# Fitting a helical minibinder to an SCP2 domain

A surface that mixes exposed hydrophobic side chains with charged ones poses two chemical problems at once. A binder has to shield the nonpolar groups from water while leaving nearby charges either solvated or paired. The target here, an SCP2 sterol-binding domain-containing protein from Rhodoferax, presents such a site: mostly helical, with valine, methionine and leucine alongside lysine, arginine and acidic residues.

Target sequence: MLYDDLSALAQQLNDNRGARSLMEAFPKTIRIETDDGSALTLSFAGGRMAVAQGPGGEPDITVQTQPLAFARVVRGELDYSHLMAHGTLRVTKGKVSDMVLLNRILWITKRGAAA

Starting minibinder, 82 residues: MKRREEEERERRRFIREEARALLEDIEDMLRAAGIEPTPENIRRQFEEIKPEYRFFFRIAAKPKGYGEDEYEEFLREFERLR

The two are predicted to dock like this:
């Protein structure tokens, strides 16, 4: 499920030295709202990523997406930009530069993992 | 008729806010890397991310009806700020 896939990503990023410096430059909270009305919170602080169930407090970035499609992005099976281009992922709060940094963070697992 | 003036104000606000946000993010990226955020280092950092930034700018701008003109204005505004 999406929560489990995001938790696995967080573990990979938190064990990756290259990702730490990038995450240090991105001290932000992201709310992921899914089509079934549920929400997850991604928190970046101190060069680490954490995942929590629920909407959390006031986020810096809000994303609306389809949970199955986004899970594939998290697993490295689809490009995040593909979902944005098709409208299956929408950023309802946030700046363009936030999208660049998030994309780089997501891309690190693809590049560093080789699998 | 006057909706065009409100749309133009919102358009200019979008451009200014995006340019300011990018500058702040680049400064944060440089500081996290231990690099002084001088005008030259900011320019160098932006050139590295520029193709990726342009790509996401187009995606974010499309639903608002913004295109290449707005991106060119964004570039001018970013140059003014740094």

All structures and binding changes described here come from computation, and none has been checked by experiment.

In the starting model, binder helix 1 runs past target Lys95, Ser97, Leu101 and Ala25, while helix 2 lies against target Met84, Val96, Val100 and Arg104. Each step makes one substitution in the best design so far and is compared with that design.

## 1. Ala21→Phe

With Ala21→Phe in helix 1, predicted binding is much weaker, and the substitution is dropped. The alanine rests against target Lys95, whereas the phenylalanine meets target Arg104 and Arg111 in a shifted pose. Binder Glu17 and Glu18 lose their contacts with Lys95, and binder Asp25 loses its salt bridge to target Lys28. The ring probably cannot fit where the methyl group sits.

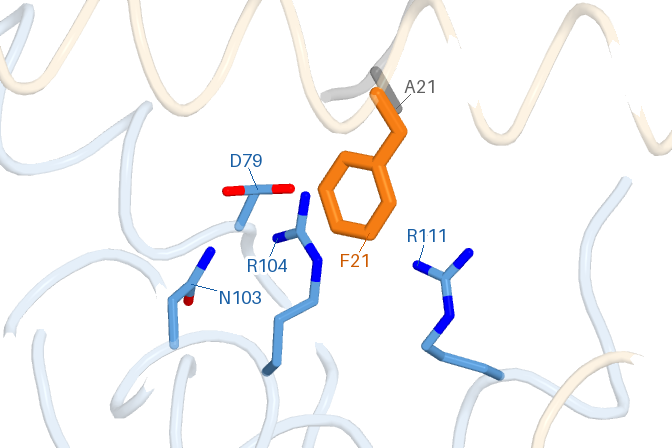
Ala21→Phe with the old binder laid onto the new pose, showing the old side chain in gray, the new one in orange, and target Asp79, Asn103, Arg104 and Arg111 in blue. Dashes in these pictures mark polar contacts in a single prediction; the description keeps to bonds found in a majority of the models.

## 2. Glu52→Pro

Glu52→Pro in helix 2 is expected to reduce affinity sharply, so glutamate stays. It lies against target Val100, hydrogen-bonds to Asn103 and forms a salt bridge with Arg104. With proline, the binder cannot be placed reliably on the target. Proline lacks both the carboxylate and a backbone amide hydrogen, so it may disturb the helix as well as remove these polar interactions.

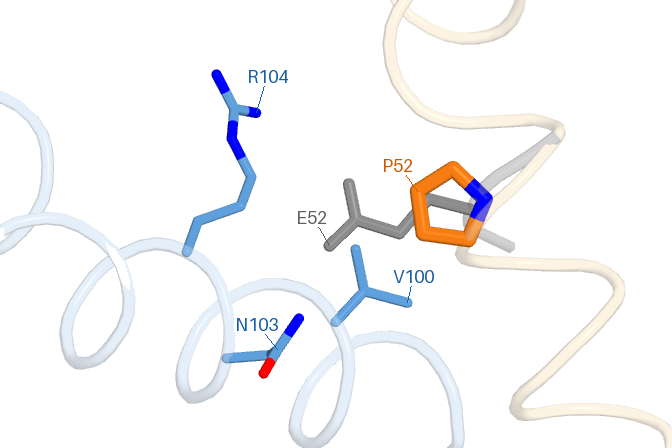
Glu52→Pro beside target Val100, Asn103 and Arg104.

## 3. Tyr53→Phe

The design carrying Tyr53→Phe in helix 2 is predicted to bind better and becomes the best design so far. Both rings contact target Val96, Ser97 and Val100, and the only chemical difference is the hydroxyl. A plausible explanation is that burying this polar group near the valines carries a desolvation cost that phenylalanine avoids.

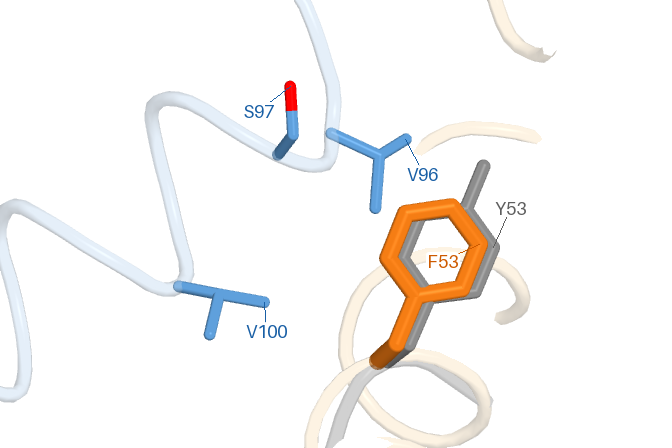
Tyr53→Phe with target Val96, Ser97 and Val100.

## 4. Glu5→Ser

Glu5→Ser leaves predicted binding about the same and is not adopted. Neither side chain, near the start of helix 1, makes a lasting contact with the target, which may be why removing the charge matters so little.

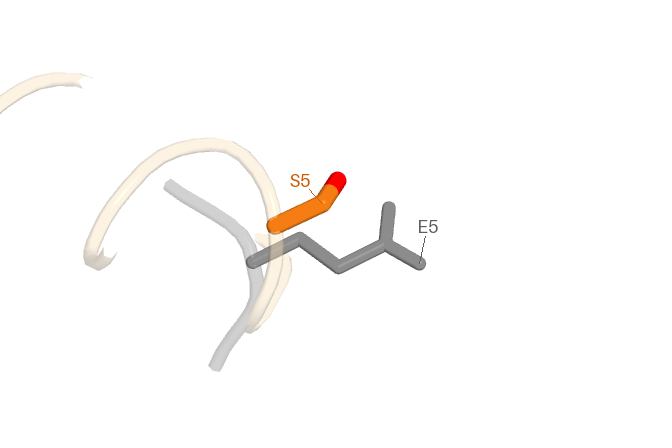
Glu5→Ser, with no target residue close enough to draw.

## 5. Ile42→Val

Expected affinity is essentially unchanged by Ile42→Val, and isoleucine stays. This helix 2 position does not consistently touch the target with either residue. Valine is also hydrophobic and β-branched, and the binder appears to tolerate having one carbon fewer.

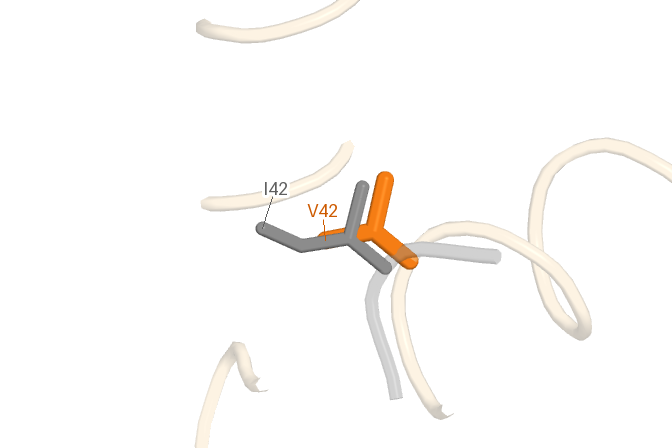
Ile42→Val, with no target residue within drawing range.

## 6. Phe78→Tyr

Phe78→Tyr in helix 3 is expected to enhance affinity, and it is carried forward with Phe53. Neither aromatic residue has a persistent contact with the target. Elsewhere, binder Ile49 moves from target Arg104 to Val100, a more natural partner for an aliphatic side chain. The added hydroxyl might adjust how the binder's helices sit together, but the contacts do not establish a cause.

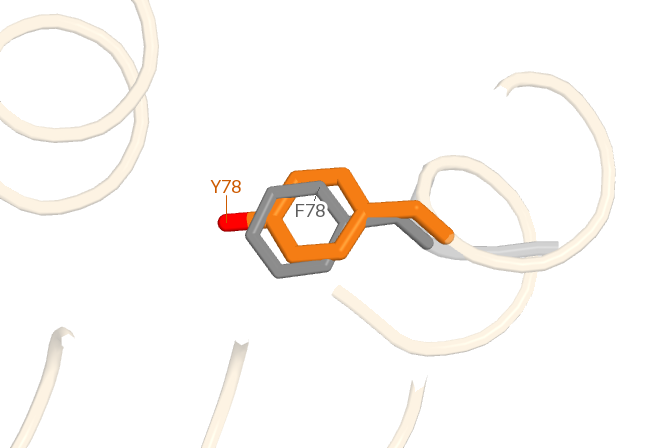
Phe78→Tyr, with no target residue near enough to appear.

## 7. Ala32→Phe

Predicted binding is weaker with Ala32→Phe in helix 1, so alanine is retained. Both residues lie against target Glu24 and Ala25, so the ring finds no new partner, while binder Ile49 loses contact with target Val100. The extra bulk may nudge the binder out of its close fit.

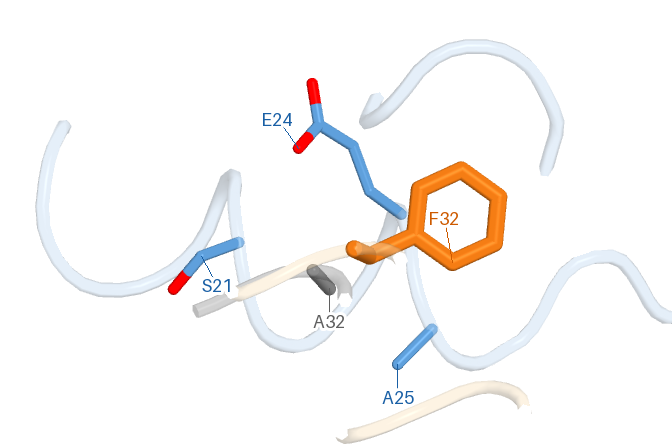
Ala32→Phe near target Ser21, Glu24 and Ala25.

## 8. Asp28→Asn

Asp28→Asn in helix 1 makes no clear difference to predicted affinity and is set aside. The aspartate only grazes target Ala25, and the asparagine settles more closely against it. Alanine's methyl group offers neither a charge nor a hydrogen bond, so there is probably little to choose between acid and amide.

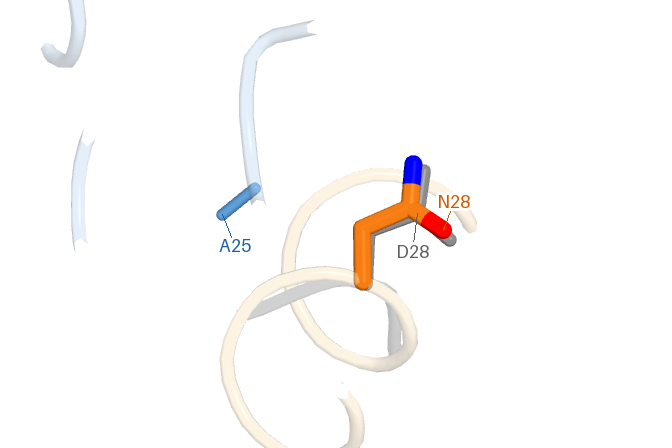
Asp28→Asn next to target Ala25.

## 9. Ile42→Val

Ile42→Val, now made in the design containing Tyr78, is again predicted to bind about equally well and is not kept. As in step 5, neither residue engages the target steadily, consistent with a position outside the interface.

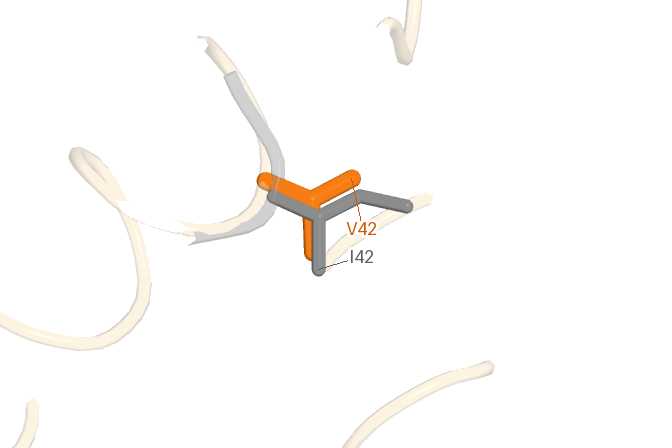
Ile42→Val, with no target residue close enough to show.

## 10. Arg3→Ser

With Arg3→Ser, predicted binding holds level, and the best design so far is unchanged. Neither residue maintains contact with the target. Together with step 4, this suggests that individual charges at the start of helix 1 contribute little to recognition.

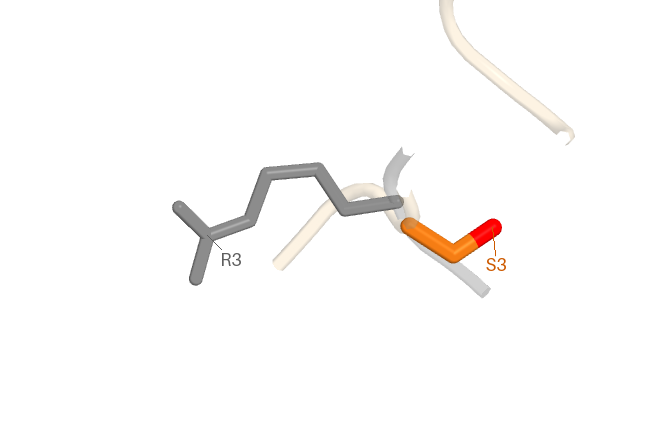
Arg3→Ser, too far from the target for any of its residues to be drawn.

## 11. Ala21→Phe

Ala21→Phe, this time alongside Phe53 and Tyr78, is predicted to bind far worse and is discarded. The ring keeps the alanine's contact with target Lys95, yet the pose still shifts. Binder Glu17 loses its salt bridge to that lysine, and binder Asp25 comes away from target Leu101. The details differ from step 1, but both results suggest too little room for a ring.

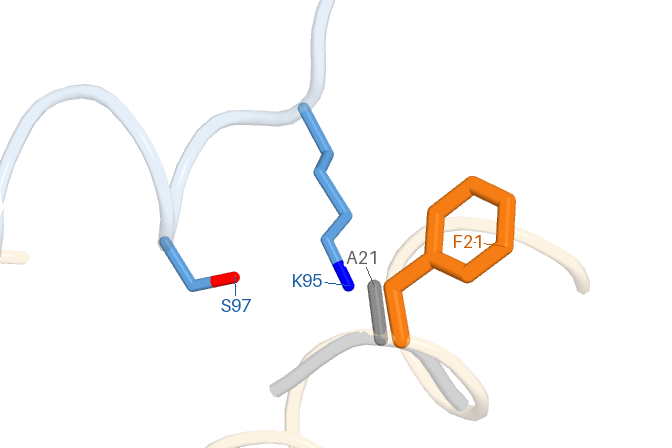
Ala21→Phe with target Lys95 and Ser97.

## 12. Glu48→Lys

Glu48→Lys in helix 2 is expected to reduce affinity and is not carried forward. In the best design so far, the glutamate forms a salt bridge with target Arg104, which the lysine hardly reaches. Binder Ile49 also slips from target Val100 back to Arg104. Replacing an attractive charge pair with like charges is a likely source of the penalty.

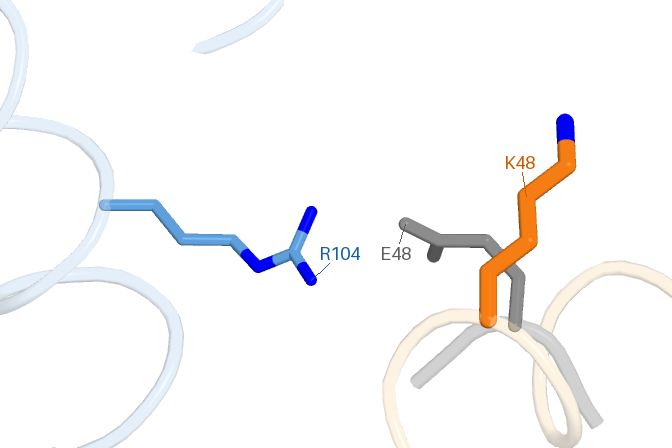
Glu48→Lys beside target Arg104.

## 13. Phe56→Leu

Predicted binding is far weaker after Phe56→Leu in helix 2, so phenylalanine stays. Its ring spans target Tyr80, Ser81, Met84, Met99, Val100 and Asn103, of which leucine reaches only Ser81, Met99 and Val100. Binder Ala60 also loses target Met99. New contacts from binder Leu22 to target Ser97 and from binder Ile49 to target Arg104 do not compensate. Hydrophobic character alone seems insufficient here, probably because it takes a broad, flat ring to cover this patch.

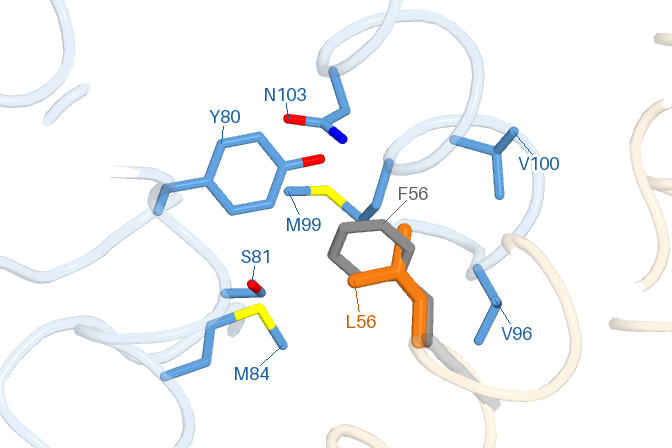
Phe56→Leu among target Tyr80, Ser81, Met84, Val96, Met99, Val100 and Asn103.

## 14. Ile59→Thr

A large drop in affinity is expected from Ile59→Thr in helix 2, and the substitution is rejected. Both residues touch target Met84, while binder Ile49 trades target Val100 for Arg104. Threonine keeps the β-branch but is smaller and carries a hydroxyl, so it probably covers the methionine less well and costs more to bury. A contact can persist even when its chemistry becomes less suitable.

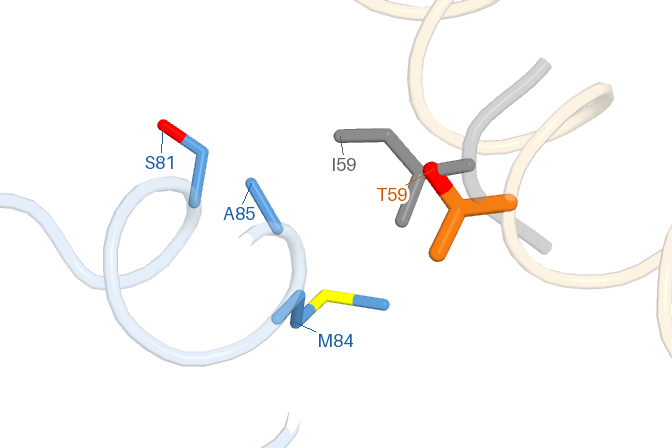
Ile59→Thr with target Ser81, Met84 and Ala85.

## 15. Glu48→His

The Glu48→His variant is predicted to bind worse, and glutamate remains. The salt bridge to target Arg104 gives way to a glancing contact, and binder Ile49 loses target Val100. Histidine is mostly uncharged at neutral pH, which suggests that losing the negative charge is costly even without the reversal of step 12.

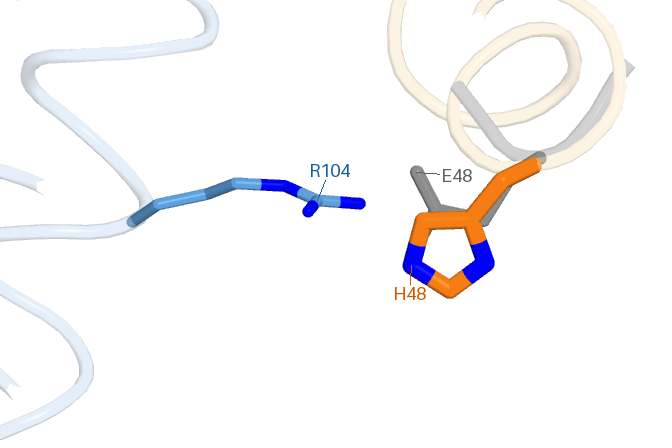
Glu48→His near target Arg104.

## 16. Met29→Trp

Met29→Trp in helix 1 weakens predicted binding and is not kept. Methionine touches both target Ala25 and Leu101, whereas tryptophan keeps only Leu101, and binder Asp25 loses its own contact with that leucine. A flexible chain probably follows this surface better than a large, rigid indole.

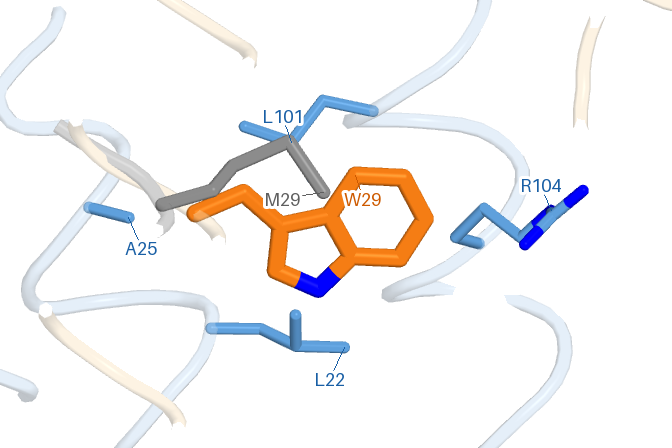
Met29→Trp with target Leu22, Ala25, Leu101 and Arg104.

## 17. Asp25→Asn

No appreciable change in affinity is predicted for Asp25→Asn in helix 1, so aspartate stays. It forms a salt bridge with target Lys28 but also sits near the like charge of target Asp98. Asparagine gives up the bridge and hydrogen-bonds to Asp98, while keeping the hydrogen bond to target Ser97 and the packing against Ser97 and Leu101. Lost attraction and relieved repulsion may roughly cancel.

Binder Leu22 also gains contact with target Ser97, and binder Ile49 moves from target Val100 to Arg104. Because that move accompanies a neutral result here, it is unlikely by itself to explain the losses in other steps.

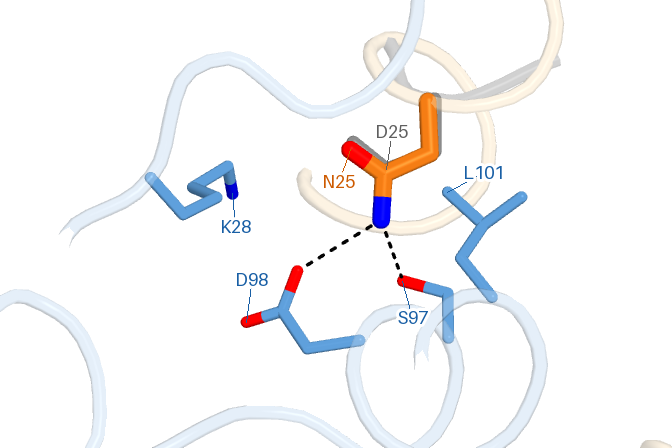
Asp25→Asn among target Lys28, Ser97, Asp98 and Leu101.

## 18. Glu48→Trp

Glu48→Trp is expected to reduce affinity greatly and is dropped. Tryptophan merely brushes target Arg104, where glutamate forms a salt bridge, and binder Ile49 shifts from target Val100 to Arg104. Lysine, histidine and tryptophan all remove the ion pair, making that the likely shared cause. The indole's bulk may add to the penalty, though the contacts do not explain its larger size.

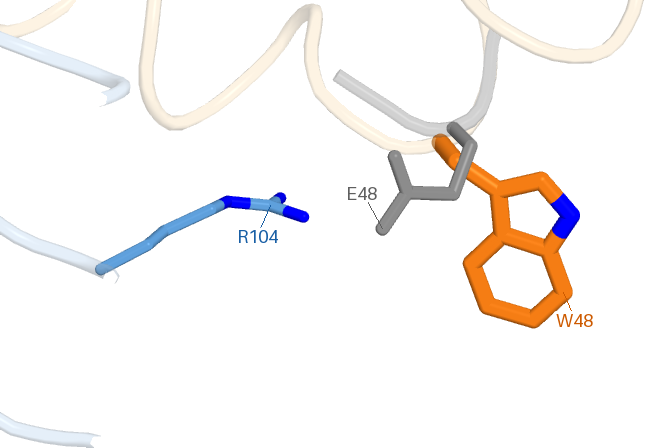
Glu48→Trp next to target Arg104.

## 19. Phe55→Gln

With Phe55→Gln in helix 2, the design is predicted to bind about as well as before, and the substitution is not adopted. The phenylalanine rests on target Ser81, which glutamine scarcely touches. A ring against a small polar residue apparently contributes little, unlike the extensively packed ring of neighbouring binder Phe56.

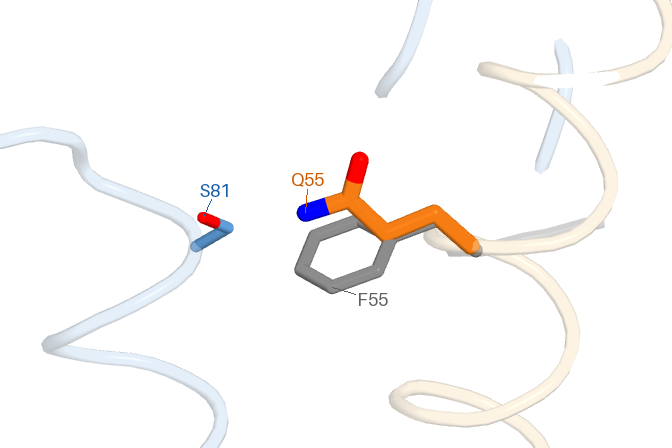
Phe55→Gln beside target Ser81.

## The final design

The best design overall carries Tyr53→Phe and Phe78→Tyr. It is predicted to bind much better than the starting design, and its interface is modelled with confidence.

Final sequence: MKRREEEERERRRFIREEARALLEDIEDMLRAAGIEPTPENIRRQFEEIKPEFRFFFRIAAKPKGYGEDEYEEFLREYERLR

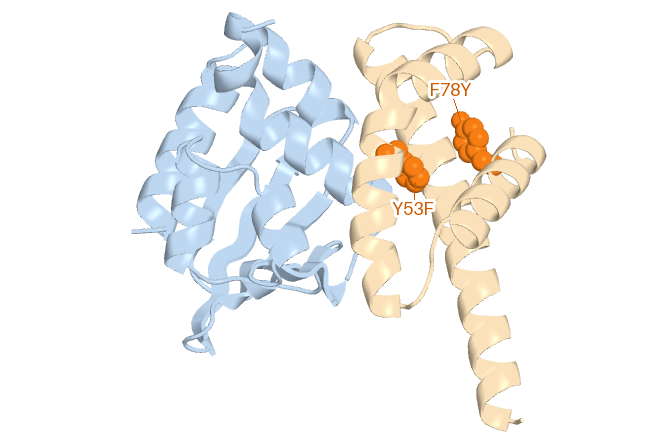
The whole final complex, with the target in pale blue, the binder in pale orange, and the side chains from Tyr53→Phe and Phe78→Tyr as orange spheres.

## What this target wants from a binder

The predictions favor a hydrophobic face on binder helix 2. It has a broad aromatic ring at position 56, reaching from target Tyr80 and Met84 to Met99 and Val100. Position 53 does better with phenylalanine than tyrosine against target Val96 and Val100, and position 59 does better with isoleucine than threonine against target Met84.

Beside this face, the models favor glutamate at binder position 48, paired with target Arg104. Binder Glu52 pairs with the same arginine, although its only tested replacement, proline, cannot separate side-chain effects from backbone effects. Away from the interface, tyrosine is favored at binder position 78 for reasons that remain unclear.

On helix 1, the predictions favor small residues at positions 21 and 32 and a flexible methionine at 29, while position 25 accepts either aspartate or asparagine. Binder positions 3, 5, 28, 42 and 55 tolerate the substitutions tried without a predicted gain. The changes to avoid, on these predictions, are bulky rings at 21, 29 or 32, loss of the acid at 48, proline at 52, a smaller aliphatic residue at 56 and a small polar one at 59.